Target, the lipopolysaccharide transport periplasmic protein LptA from Thermithiobacillus: MHRSVVLLGILWLSGLSGPGFAAEKRAAAEPIEVSADSLQVDERAQRATYTGNVVVHRGDLTINADRVLIQGSGKAVQRIVATGNPVRLRQADRRGDGQQLVYEPGQERITLSGNAHIRQESNELAGERITYLLREQRTEVTGKSGQRVKSIFYSSGDAALPGQGGQAGSSR

Starting binder, a nanobody: DVQLQESGGGLVQAGGSLRLSCAASGSLSSMFGAGWWRQAPGKEREFVARIYGSGGTYLADSVKGRFTISIDSAENTLALQMNRLKPEDTAVYYCFADDWRDYWGQGTQVTVSS

Co-folded model of the target and the binder:
Amino acid sequence: MHRSVVLLGILWLSGLSGPGFAAEKRAAAEPIEVSADSLQVDERAQRATYTGNVVVHRGDLTINADRVLIQGSGKAVQRIVATGNPVRLRQADRRGDGQQLVYEPGQERITLSGNAHIRQESNELAGERITYLLREQRTEVTGKSGQRVKSIFYSSGDAALPGQGGQAGSSR
Amino acid sequence: DVQLQESGGGLVQAGGSLRLSCAASGSLSSMFGAGWWRQAPGKEREFVARIYGSGGTYLADSVKGRFTISIDSAENTLALQMNRLKPEDTAVYYCFADDWRDYWGQGTQVTVSS
Repeated sequence: MHRSVVLLGILWLSGLSGPGFAAEKRAAAEPIEVSADSLQVDERAQRATYTGNVVVHRGDLTINADRVLIQGSGKAVQRIVATGNPVRLRQADRRGDGQQLVYEPGQERITLSGNAHIRQESNELAGERITYLLREQRTEVTGKSGQRVKSIFYSSGDAALPGQGGQAGSSR
Repeated sequence: DVQLQESGGGLVQAGGSLRLSCAASGSLSSMFGAGWWRQAPGKEREFVARIYGSGGTYLADSVKGRFTISIDSAENTLALQMNRLKPEDTAVYYCFADDWRDYWGQGTQVTVSS
């Protein structure tokens, strides 16, 4: 079972969601806290921009970014874009970063791009872009010129961690 | 809890080199990542370089080809080799490491004179 990273927590910028249905979905979720140096809301464009030392918390999920943009349409969030140098993600046993994180709820897709890097326990995956398709539980990784896709997987009990003399890291 | 302490800053002429070091009280190789940020007077802190526990590295465009980041696992230190320094590299340089928490050093001054 994939552990769905529910990034929907930073979607609560519309002050009044539709009754009933939207409230039921949100009532099952843990509270989401966002802090930033500033917030700009453009109601006509249905856009919210958090700027400066942005931290998003929800349960064990933490996202650190320089800027977070939430784009809506009607009562739905279309897109959440977090940017930084890097944007950093922590949840459960997973850590990741990149220059940009994009969540698209309609496609159930999370994309981490710009020297993207993810570690879960000791296993690592790196590339220019890491796309996770939540419905399919599938990860796609692409590189770019000069930055090939790299993965490091350890078997239980005989993992060679970086710096442990096992030479499982980049020296392979 | 990891503590970070920088050393190696100072005054250098343009075109010169400096090597910064960051000693850590916890294993740097087991951290998710480590790196260097810098802050010039009157400017925001900016990214310089990052290295992951797996050895992968990433450098800001402004320092690519001039700076190299590394971890010495035996000494448990993070290093930043800075070559061909320019006056615009003048800043306080901060060591940074992260895993479940963020750890910052106190900063070391680098001044590049023309």

The site consists of strands and adjoining loops. The target presents Arg88, Arg90, Arg95 and Arg119 there, alongside Asp97, His117 and Glu124, and the binder meets it with all three complementarity-determining regions (CDRs) and part of its framework. Numbering runs sequentially along each chain, without an antibody scheme. All structures and binding effects here are computed, not measured, and may be mistaken.

Each trial alters the template, the best design so far.

## Trial 1: F32Y and S54T

The binder's Phe32, in CDR1, lies against target Arg95, Gly96, Asp97 and Arg119, and its Ser54, in CDR2, hydrogen-bonds to target Glu124. Together, F32Y and S54T are predicted to be harmless, and the template stays. Tyr32 gains a hydrogen bond to the target's His117 backbone, while Thr54 trades its bond for packing on Glu124 and Ile152. Gain and loss may cancel.

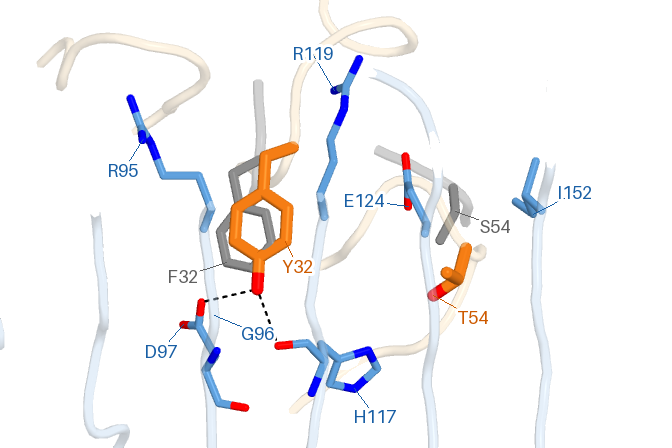
F32Y and S54T (old side chains gray, new orange) with target His117, Arg119 and Glu124 (blue). Dashes in these pictures mark polar contacts in a single prediction; the discussion ignores those that don't recur across predictions.

## Trial 2: D102E

D102E lengthens a CDR3 aspartate that forms salt bridges with target Arg88 and Arg90. The modelled interaction gets weaker, and the template is kept. No reliable pose emerges. Since the charge is unchanged, the carboxylate's reach probably matters.

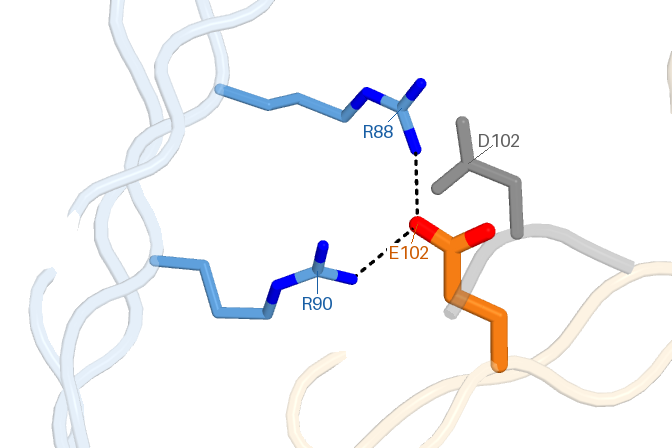
D102E with target Arg88 and Arg90.

## Trial 3: S29L and D98E

The binder's Ser29, in CDR1, has no steady target contact, whereas its Asp98, in CDR3, pairs with target Arg88. With S29L and D98E it is a poorer predicted binder, and both are dropped. Its placement is uncertain. A longer acid might disturb the salt bridge, but the leucine could equally be responsible.

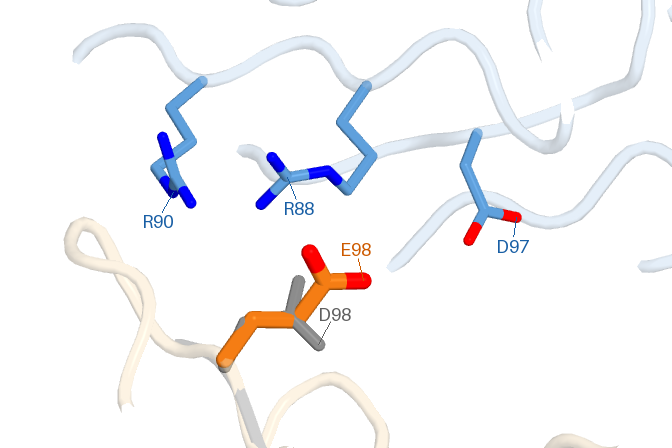
D98E overlaid on the template's pose, with target Arg88, Arg90 and Asp97.

## Trial 4: G53Y

G53Y puts a ring on a CDR2 glycine that only grazes target Glu124. It is predicted to diminish binding, so glycine stays. The variant cannot be placed with confidence; the loop may need glycine's small size or backbone freedom.

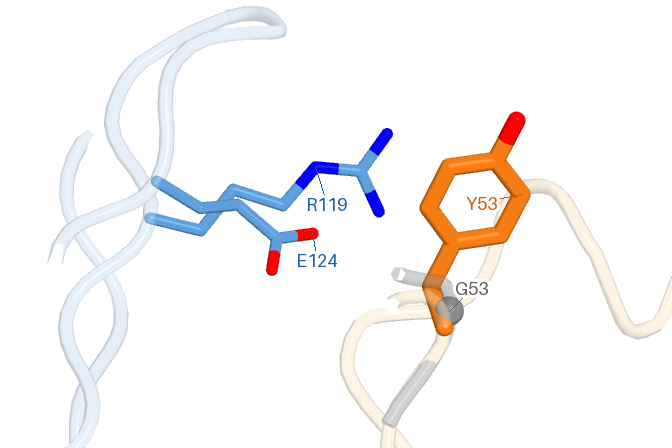
G53Y with target Arg119 and Glu124.

## Trial 5: S30K

The binder's Ser30, in CDR1, hydrogen-bonds through its backbone to target Arg119. S30K is predicted to be harmful and is set aside. There is no dependable pose to inspect, but added positive charge near an arginine is a plausible cause.

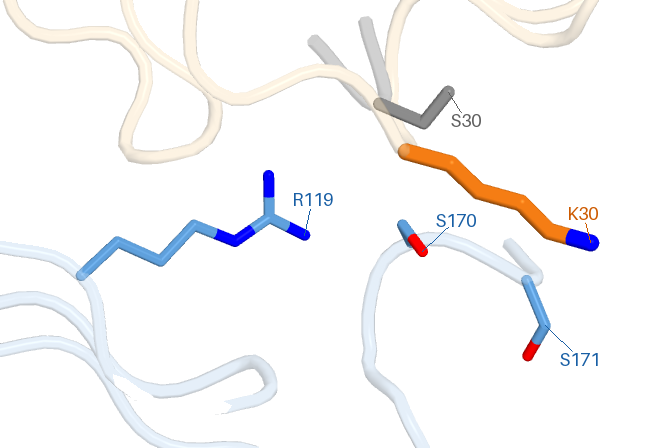
S30K with target Arg119, Ser170 and Ser171.

## Trial 6: D99H

In CDR3, Asp99 packs and forms a salt bridge with target Arg95, and its backbone bonds to Arg90. D99H weakens the modelled interaction and is not kept. The binding geometry is unresolved, though histidine lacks the negative charge that presumably suits these arginines.

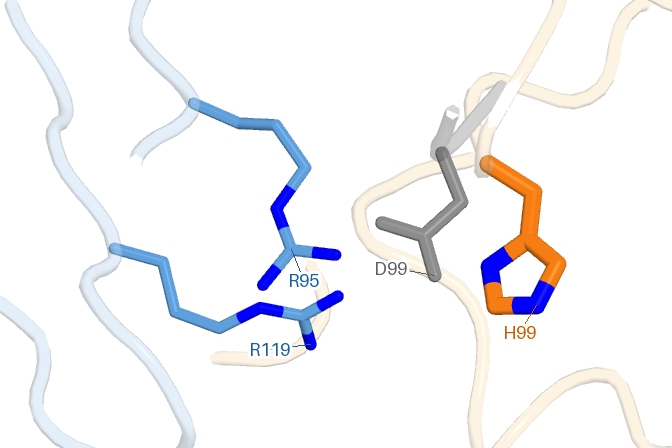
D99H overlaid on the template's pose, with target Arg95 and Arg119.

## Trial 7: D102W

D102W replaces the binder's acidic partner for target Arg88 and Arg90 with a large aromatic. The result is a poorer predicted binder, and Asp102 remains. Again no pose is trustworthy. Taken with D102E, this suggests a need for both negative charge and a short side chain.

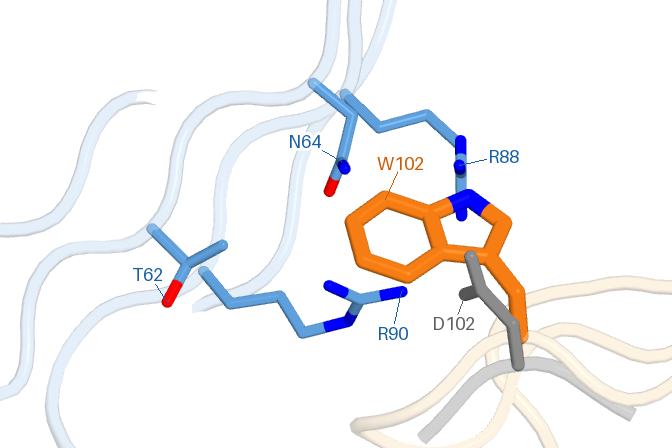
D102W overlaid on the template's pose, with target Arg88 and Arg90.

## Trial 8: F32Y and G56D

F32Y returns to the ring lying on target Arg95 to Asp97 and Arg119, now with G56D at a CDR2 glycine that has no consistent contact. The pair is predicted to boost binding and enters the template. Tyr32 hydrogen-bonds to target Asp97 and to the backbones of Asp97 and His117, while Asp56 forms a salt bridge with target Lys150. These gains apparently outweigh the loss of the binder's Ser30 bond, though this trial cannot divide the credit.

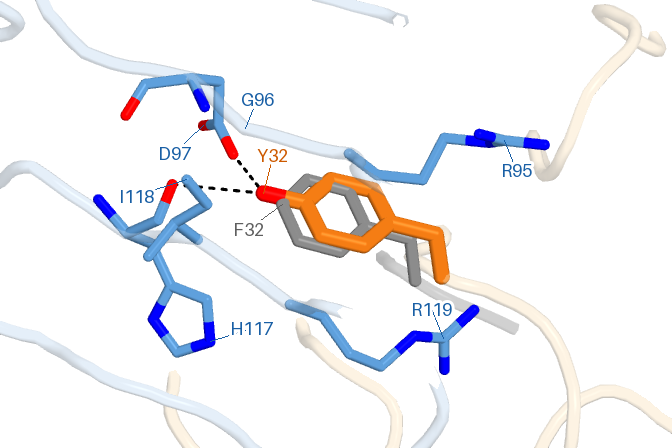
F32Y with target Arg95, Asp97, His117 and Arg119.

## Trial 9: Y58W

The binder's Tyr58, in CDR2, hydrogen-bonds to target Gln99 and rests on Asn115. With Y58W the modelled interaction gets stronger, and the substitution is carried forward. Tryptophan gives up the hydrogen bond but spreads over target Pro86, Gly98, Gln99 and Asn115. Broad packing seems worth more here than the hydroxyl.

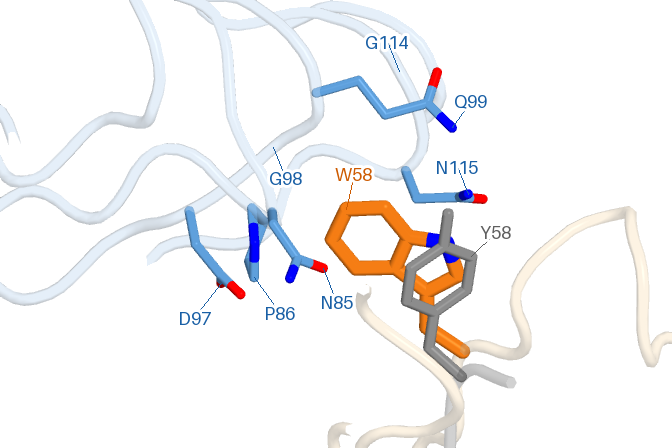
Y58W with target Pro86, Gly98, Gln99 and Asn115.

## Trial 10: W58D

W58D exchanges the ring covering target Pro86, Gly98, Gln99 and Asn115 for a small acid. Predicted binding diminishes, so the template retains tryptophan. Asp58 only brushes Asn115. The lost packing probably outweighs a new salt bridge between binder Asp98 and target Arg90.

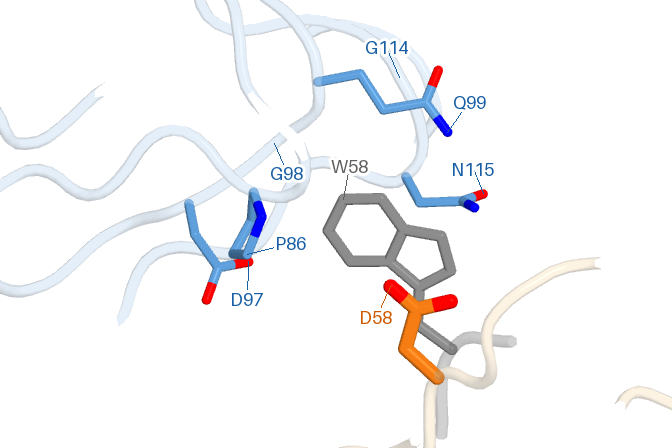
W58D with target Pro86, Gly98, Gln99 and Asn115.

## Trial 11: W100D

In CDR3, Trp100 leans on target Ala92, Asp93 and Arg95. W100D proves a better predicted binder and becomes the template. Asp100 makes only glancing contact with target Arg90 and Arg95, so direct contacts do not explain the gain. Longer-range attraction to the arginines may.

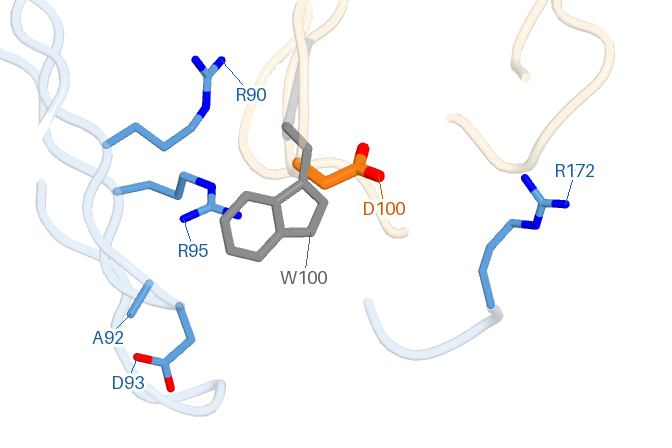
W100D with target Arg90, Ala92, Asp93 and Arg95.

## Trial 12: Y32T

The binder's Tyr32 packs along target Arg95 to Asp97 and Arg119, with hydrogen bonds to Asp97 and His117. Y32T makes the modelled interaction much weaker and is discarded. The pose shifts: Thr32 touches target Arg119 and Ala159, and binder Tyr52 and Ser54 lose their bonds to target Asp97 and Glu124. The ring likely holds the surrounding interface in register.

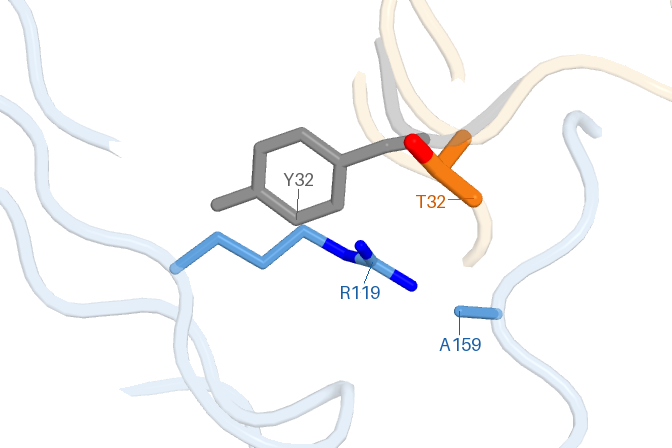
Y32T with target Arg119 and Ala159, the old binder overlaid on the new pose.

## Trial 13: D99N and R101G

In CDR3, Asp99 now pairs with target Arg119 and bonds through its backbone to Arg95, while Arg101 scarcely meets target Arg90. D99N with R101G is predicted to be very harmful, and neither is adopted. No convincing pose is found. Losing the acid would fit the D99H result, but glycine could also loosen the loop.

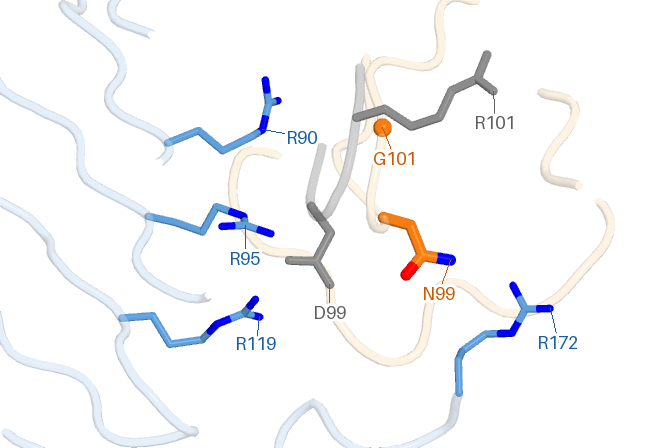
D99N and R101G overlaid on the template's pose, with target Arg90, Arg95 and Arg119.

## Trial 14: D56G

D56G removes a binder side chain that hydrogen-bonds to target His117 and packs against Lys150 in a salt bridge. Predicted binding falls sharply, and the template is unchanged. The complex has no well-defined arrangement. This reversal shows that position 56 contributes, perhaps through polar contacts or by making CDR2 less flexible than glycine does.

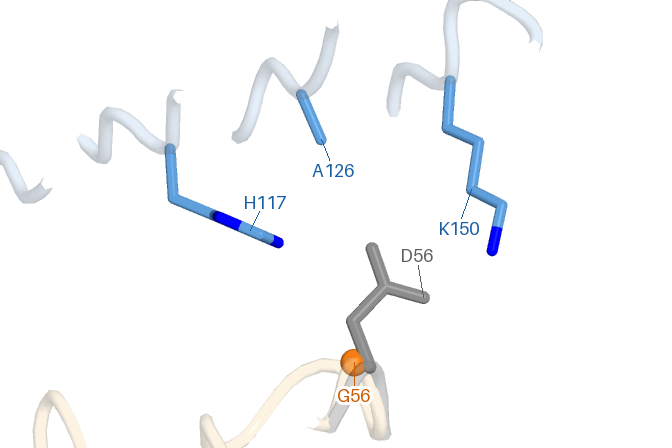
D56G overlaid on the template's pose, with target His117, Ala126 and Lys150.

## Trial 15: R50Y

The binder's Arg50, in CDR2, forms a salt bridge with target Asp97. R50Y gives a far poorer predicted binder and goes no further. Tyr50 finds no lasting contact, the pose moves, and binder Tyr32 leaves target Gly96. The charge pair probably anchors the binder.

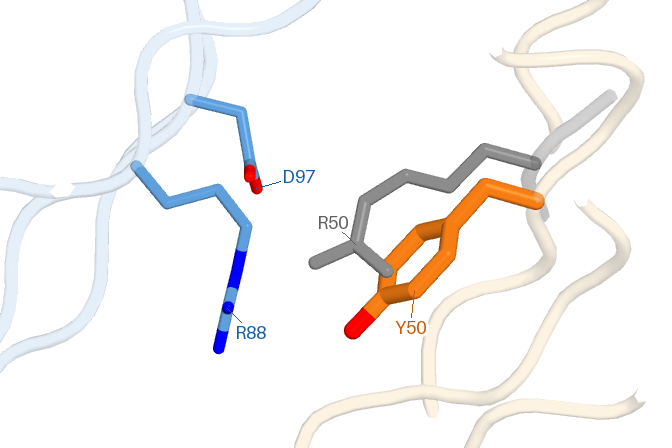
R50Y with target Arg88 and Asp97.

## Trial 16: D56N and R101D

D56N neutralizes the binder's partner for target His117 and Lys150, and R101D reverses a CDR3 charge at the fringe of target Arg90. Together they are predicted to be helpful, and both join the template. Asn56 lightly touches target His117, Glu124, Ala126 and Lys150, and Asp101 just reaches Arg88. In the binder's framework, Trp37 and Arg45 gain hydrogen bonds to the target's Asn85 backbone, and Arg45 pairs with target Asp66. A more acidic CDR3 may suit the arginines, but neither substitution is tested alone. The salt bridge at position 56 appears dispensable in this setting.

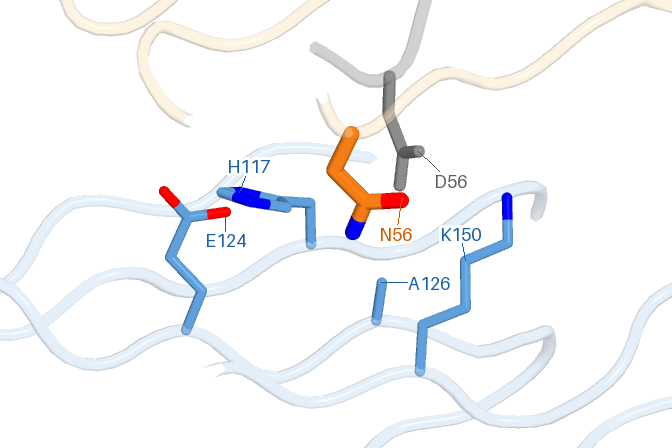
D56N with target His117, Glu124, Ala126 and Lys150.

## Trial 17: Y52W

In CDR2, Tyr52 hydrogen-bonds to target Asp97 and packs on Asp97 and His117. Y52W is predicted to diminish binding greatly, so tyrosine stays. Trp52 keeps only the His117 contact. Binder Tyr32 also loses its packing and backbone bond at target Asp97, and binder Trp58 its bond to the target's Asn115 backbone. The larger ring, lacking a hydroxyl, seems to unsettle its neighbors.

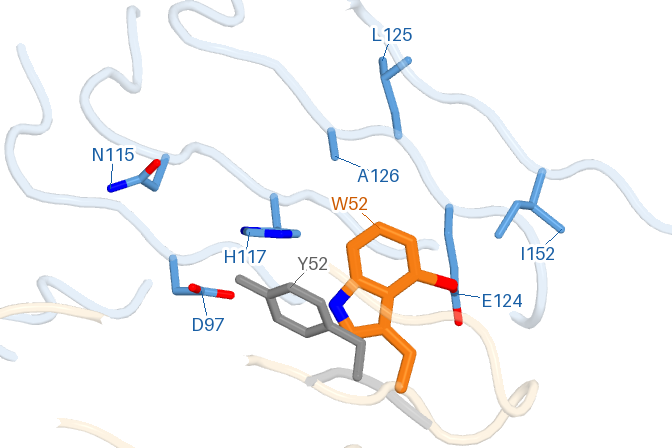
Y52W with target Asp97, Asn115 and His117.

## What the target asks of a binder

The best design comes from trial 16: DVQLQESGGGLVQAGGSLRLSCAASGSLSSMYGAGWWRQAPGKEREFVARIYGSGNTWLADSVKGRFTISIDSAENTLALQMNRLKPEDTAVYYCFADDDDDYWGQGTQVTVSS

It differs from the start by F32Y, G56N, Y58W, W100D and R101D. It is a far better predicted binder, although its modelled interface is only moderately certain.

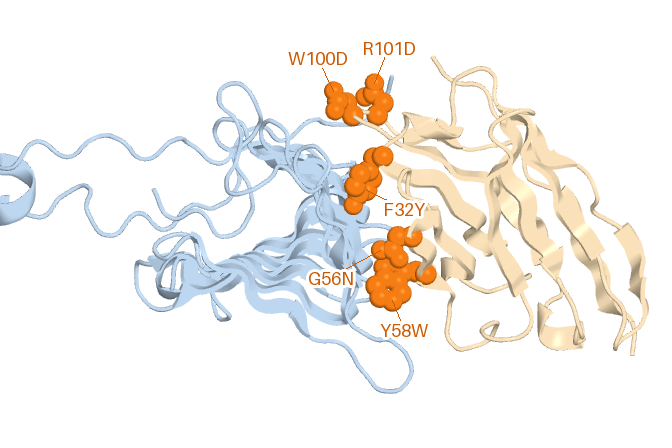
The final complex, with the target pale blue, the binder pale orange and the changed side chains as orange spheres.

Around target Asp97 and His117, the predictions favor tyrosines at binder positions 32 and 52, each combining packing with hydrogen bonds, and arginine at 50 for a salt bridge. At binder position 58 they favor tryptophan, which in the final model spans target Asn115, Ala126, Gly127, Gln147 and Lys150. Position 56 does well in designs carrying aspartate or asparagine. The binder's framework adds support, with Trp37 on target Asn85 and Pro86, and salt bridges from Arg45 to target Asp66 and from Asp61 to target Lys144.

Facing target Arg88, Arg90 and Arg95, the predictions favor short acids across binder positions 98 to 102, with Asp100 pairing with Arg95 and Asp102 with Arg88. The single-substitution evidence is at 99, 100 and 102.

They disfavor lengthening the binder's Asp102, replacing Asp99 with histidine or Arg50 with tyrosine, shrinking the rings at 32 and 58, adding bulk at 52 or 53, and placing lysine at 30 or glycine at 56.